# Fitting a helical minibinder to bacterial ATP synthase subunit delta

This site on bacterial ATP synthase subunit delta poses a problem of mixed chemistry. A binder must cover aliphatic side chains from both strands and helices while accommodating the arginines, lysines and glutamines among them, and exposed backbone at a glycine-rich loop.

Target sequence: MTGNIVARRYARALFALGKKSGLSDLETFGNDLAALAGTLETAPELVRMFRNPVFTPDEKRNVIAKLLDKLKVCPTVRNFCLLLADRERLAFIQDIQAYYGILLDAEKGVIRGELVTAIELANAKRDKVKAQLEAQAGRKLELGFSVDKNILGGVVLKVGDRILDASLRAQLGILKDNIKRGE

The starting binder has 65 residues and meets the target with two helices: MEEEEEEEEEEEKILWKIAYAALKILFPDLIENFVKKNGFSEEEGKKLKKEFREYMIRMYKKHLQ

All structures and effects on binding here come from computation, and none has been tested experimentally. Each round makes changes to the binder and is compared with the best design so far.

## Round 1: L15Q, E44Q, L48V

In helix 1, L15 packs against target I111, V159 and L164. In helix 2, E44 touches target I179, and L48 touches both L175 and I179. The combination is predicted to be neutral and is not kept.

Q15 gives up target I111 but hydrogen-bonds to R162, while the helix 2 positions lose some packing. Gains and losses may cancel.

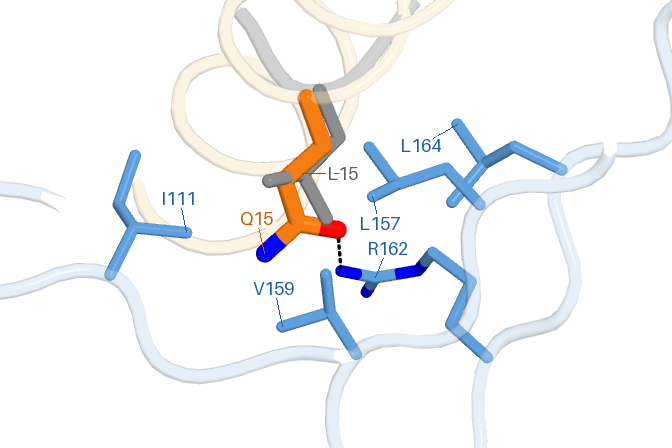
L15Q beside target I111, V159, R162 and L164, with the old side chain gray, the new one orange and target residues blue. In every panel, a dashed line is a polar contact in that particular model; some don't hold up in repeat predictions, and the text doesn't count them.

## Round 2: E11K, L23M, L48F

E11 forms a salt bridge with target R139, L23 rests against target G154, and L48 covers target L175 and I179. These changes are predicted to be strongly deleterious.

No reliable binding arrangement emerges. Lysine facing arginine could be repulsive, and phenylalanine could crowd the target helix, but the effects cannot be separated.

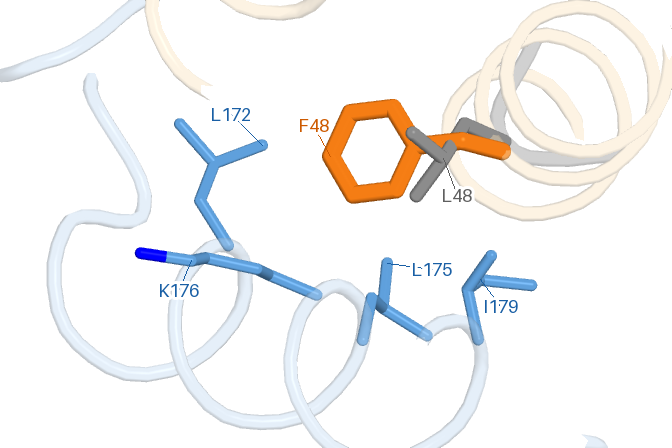
L48F with target L172, L175, K176 and I179.

## Round 3: L15Q, A21L, N33Y

L15 lies on target I111, V159 and L164, A21 only grazes target L133 and Q136, and N33 contacts target I119. The prediction is beneficial, and all three changes are carried forward.

Q15 again hydrogen-bonds to target R162, L21 reaches Q136, and Y33 lies on I119. The larger side chains plausibly cover more surface, though none can take the credit alone.

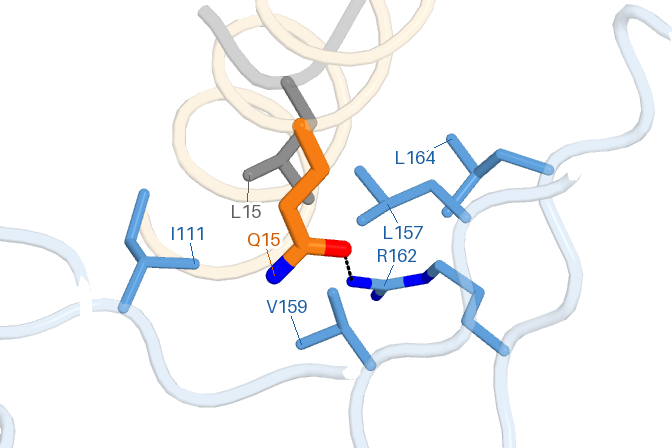
L15Q among target I111, L157, V159, R162 and L164.

## Round 4: E11Y, E12Y, Y55S

E11 and E12 pair with target R139 and R162, respectively, while Y55 in helix 2 packs against and hydrogen-bonds to target Q171. This set is predicted to be deleterious.

Y11 now touches target I111, Y12 touches R162 and L164, and S55 keeps only the hydrogen bond. The new packing apparently cannot repay two lost salt bridges and the missing ring at 55.

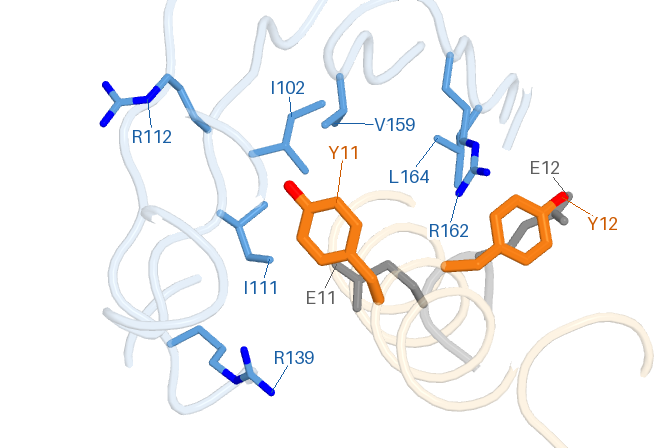
E11Y and E12Y near target I111, R139, R162 and L164.

## Round 5: A19G

A19 points from helix 1 onto target strand residue L157. Removing its methyl group is predicted to be strongly deleterious.

G19 makes only glancing contact with target V155, L157 and A166. Glycine probably both loosens the packing and weakens the helix.

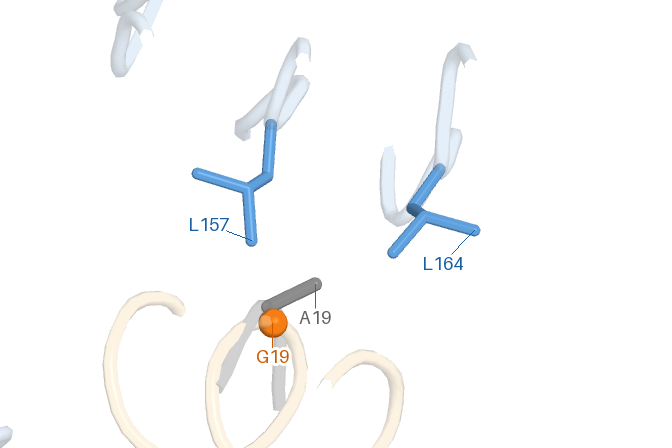
A19G opposite target L157 and L164.

## Round 6: L30N

L30, in helix 1, packs against target loop residues I119 and G154. Asparagine here is predicted to be beneficial and joins the best design so far.

N30 hydrogen-bonds to the backbone of target G154. Glycine leaves its backbone accessible, so a short amide likely suits it better than leucine, which cannot satisfy polar groups. Binder A22 also gains contact with target V155.

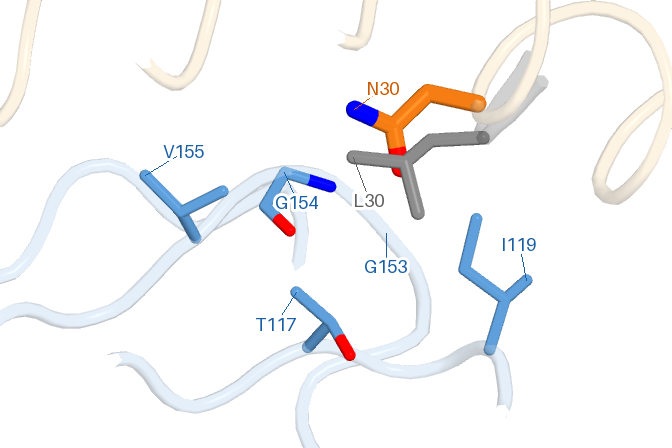
L30N beside target I119, G153 and G154.

## Round 7: A19P

A19 still sits against target L157. Proline in its place is predicted to be severely deleterious.

The binder has no dependable modelled position. Proline lacks the amide hydrogen that a helix needs, so this result and the glycine result both suggest that position 19 requires a regular helical backbone.

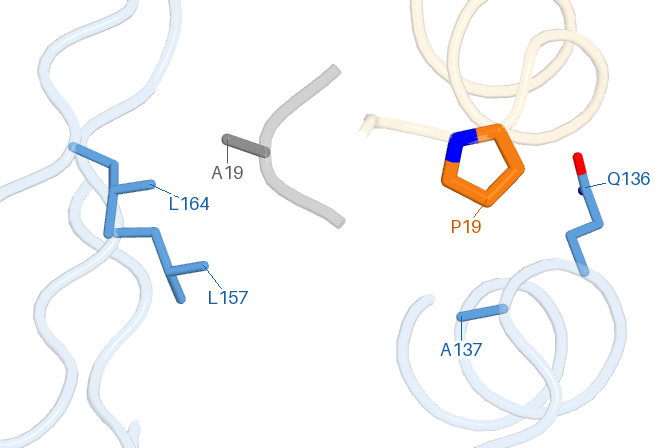
A19P, laid onto the earlier design's pose, with target L157 and L164.

## Round 8: L21H

L21 leans on Q136 in a target helix. A deleterious effect is predicted for histidine.

H21 keeps that contact and even adds a hydrogen bond to it. The contacts do not readily explain the loss, although leucine's greater helix propensity may matter.

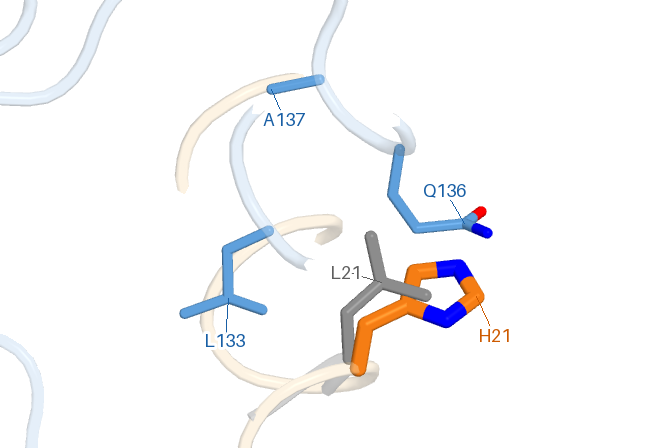
L21H next to target L133, Q136 and A137.

## Round 9: E11D, I18F, L23F

E11 pairs with target R139, I18 nestles among target I111, L133, A137 and L157, and L23 meets target G154. Together the changes are predicted to be highly deleterious.

The complex cannot be modelled with confidence. Two aromatic rings may overfill the interface, and aspartate may fall short of the arginine.

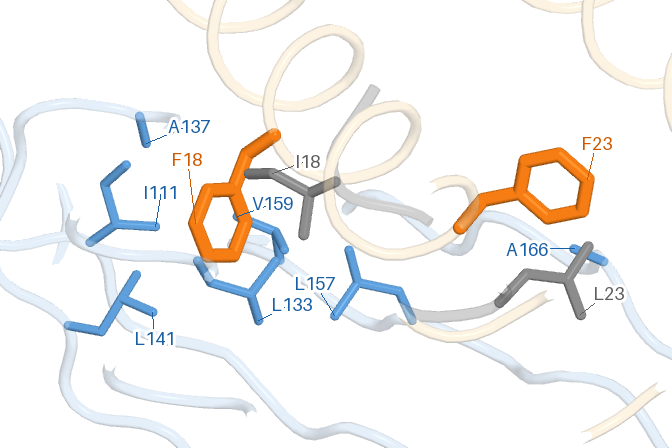
I18F and L23F amid target I111, L133, A137 and L157.

## Round 10: E8N, K17R, K37E

All three make marginal contacts with the target: E8 with R162, K17 with Q136 and A137, and K37 with K149 and L152. The predicted effect is deleterious.

N8 hydrogen-bonds to target R162, while R17 and E37 find no stable partner. Removing a negative charge near that arginine might contribute, but the cause is unclear.

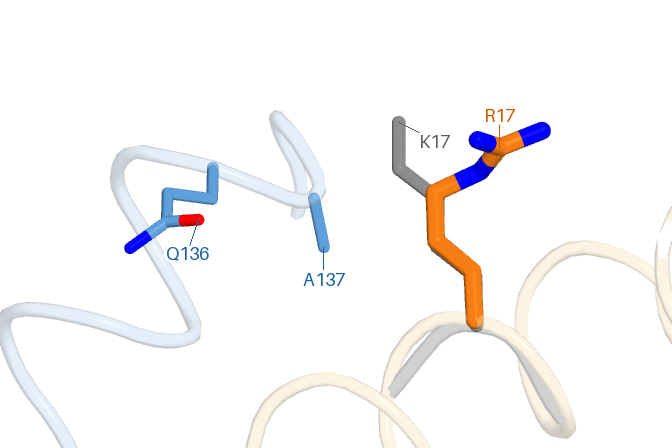
K17R near target Q136 and A137.

## Round 11: L21I, K47Y, R58A

L21 touches target Q136. In helix 2, K47 contacts target I179 and hydrogen-bonds to the G182 backbone, whereas R58 has no persistent partner. This trio is predicted to be strongly deleterious.

I21 adds contact with target L133, but binder I25 loses it, and neither Y47 nor A58 engages the target. The lost lysine contacts or effects within the binder could be responsible.

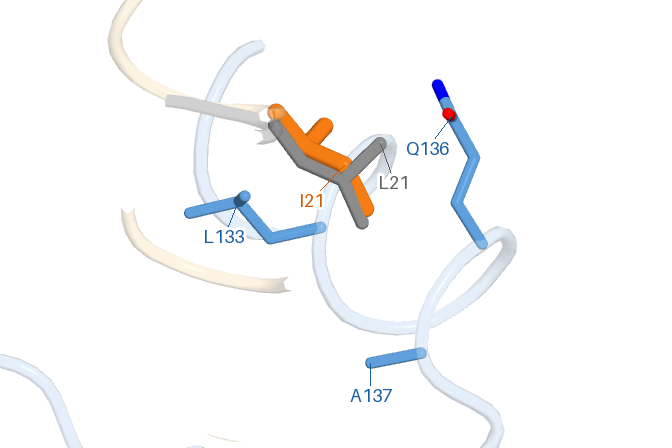
L21I facing target L133, Q136 and A137.

## Round 12: R58Q

R58 makes no lasting contact with the target. Glutamine here is predicted to be severely deleterious.

No trustworthy complex results, which the contacts cannot explain. Both variants lacking R58 fare badly, so it may support the binder's own fold.

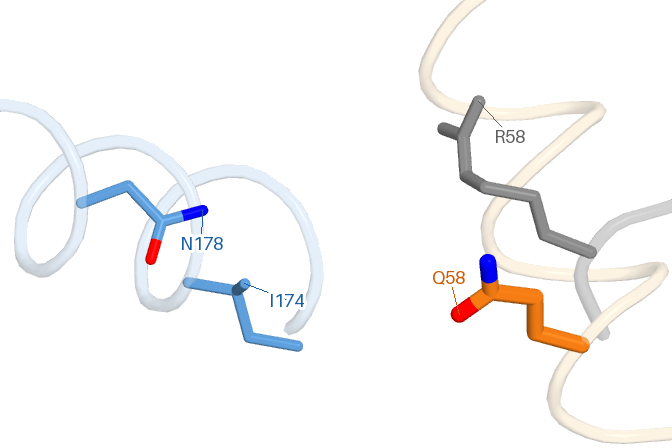
R58Q with target I174 and N178.

## Round 13: E44Q

In the best design so far, E44 has no consistent target contact. The amide is predicted to be neutral and is not adopted.

Q44 touches target I179 and E183, while binder K47 loses its backbone hydrogen bond. This peripheral position seems to accept either side chain.

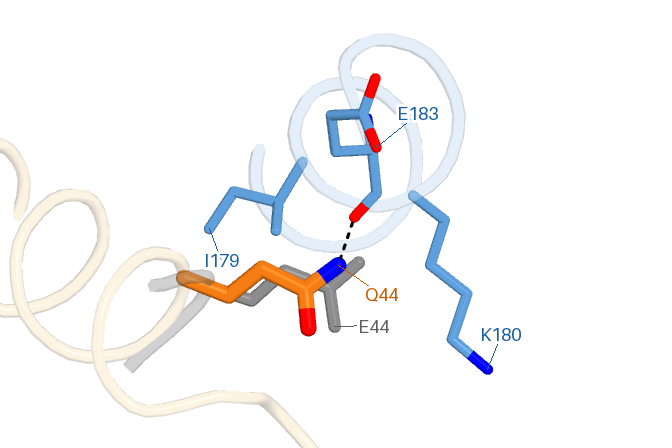
E44Q near target I179, K180 and E183.

## Round 14: L26R

L26, in helix 1, packs against target L121. For arginine, the prediction is strongly deleterious.

The model yields no convincing placement. A long cation is probably unwelcome on this hydrophobic patch, especially near target K125.

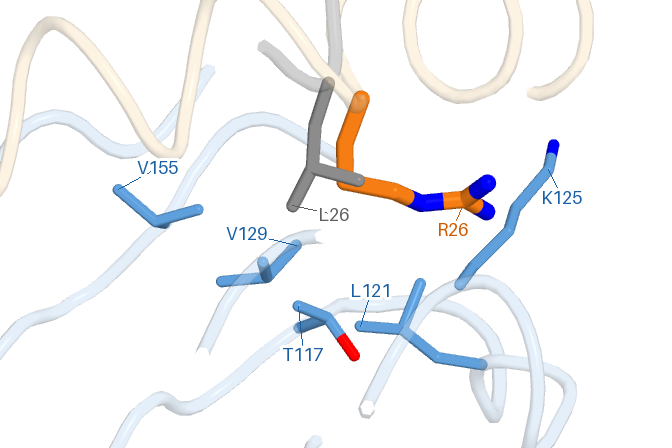
L26R among target L121, K125, V129 and V155.

## Round 15: P28D, L48V, Y55F

Neither P28 nor L48 now touches the target consistently. Y55 packs on target A166 and Q171 and hydrogen-bonds to the A166 backbone. The changes are predicted to be beneficial, and all three are kept.

F55 spreads across target A166, S167, L168 and Q171, V48 meets L175, and D28 has no steady partner. Losing the hydroxyl may let the ring settle more closely, and replacing proline may relax helix 1, but neither effect is isolated.

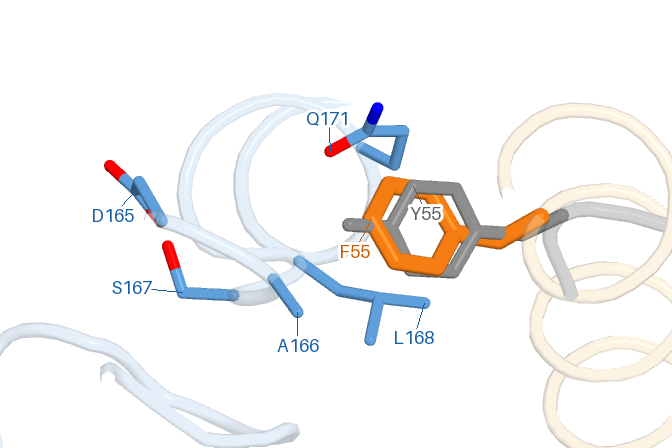
Y55F against target A166, S167, L168 and Q171.

## Round 16: D29E, Y33R, E51I

D29 forms a salt bridge with target K125, Y33 covers target I119, and E51 contacts target Q171. This combination is predicted to be strongly deleterious.

E29 and R33 keep their partners, but I51 disengages. Binder N30 also loses target G153, and binder N38 loses target K176, suggesting a wider shift in fit.

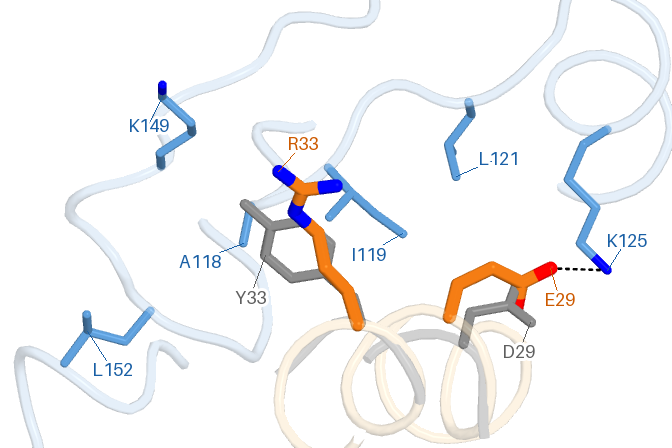
Y33R and D29E near target I119, L121 and K125.

## What this target wants

The best design overall comes from round 15 and carries L15Q, A21L, P28D, L30N, N33Y, L48V and Y55F. Its interface is confidently modelled, and it is predicted to bind far better than the start.

Final sequence: MEEEEEEEEEEEKIQWKIAYLALKILFDDNIEYFVKKNGFSEEEGKKVKKEFREFMIRMYKKHLQ

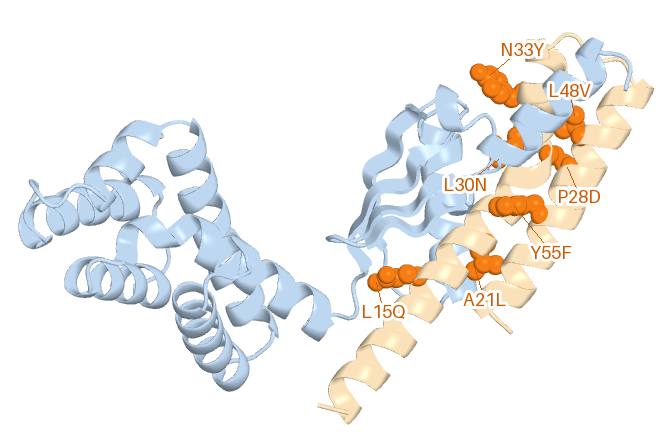
The final complex, with the target pale blue, the binder pale orange and side chains that differ from the start as orange spheres.

The predictions favor an aliphatic face on helix 1, with binder I18, A19, A22, L23, I25 and L26 covering the surface around target L121, L133 and L157, and W16 on target L164. Single changes support alanine at 19, leucine at 21 and 26, and asparagine at 30 for the target G154 backbone.

Around that core, the best model places acidic residues at binder 8, 11 and 29 against target R162, R139 and K125, with Q15 also bonding to R162. Binder Y33 covers target I119, and F34, F40, V48, F52 and F55 line the target stretch from A166 to I179. These preferences rest on modelled contacts and grouped changes, so they are less certain.

The predictions disfavor glycine or proline at 19, histidine at 21, arginine at 26 and replacing R58. More tentatively, they warn against extra bulk at 18 and 23 and against giving up E11.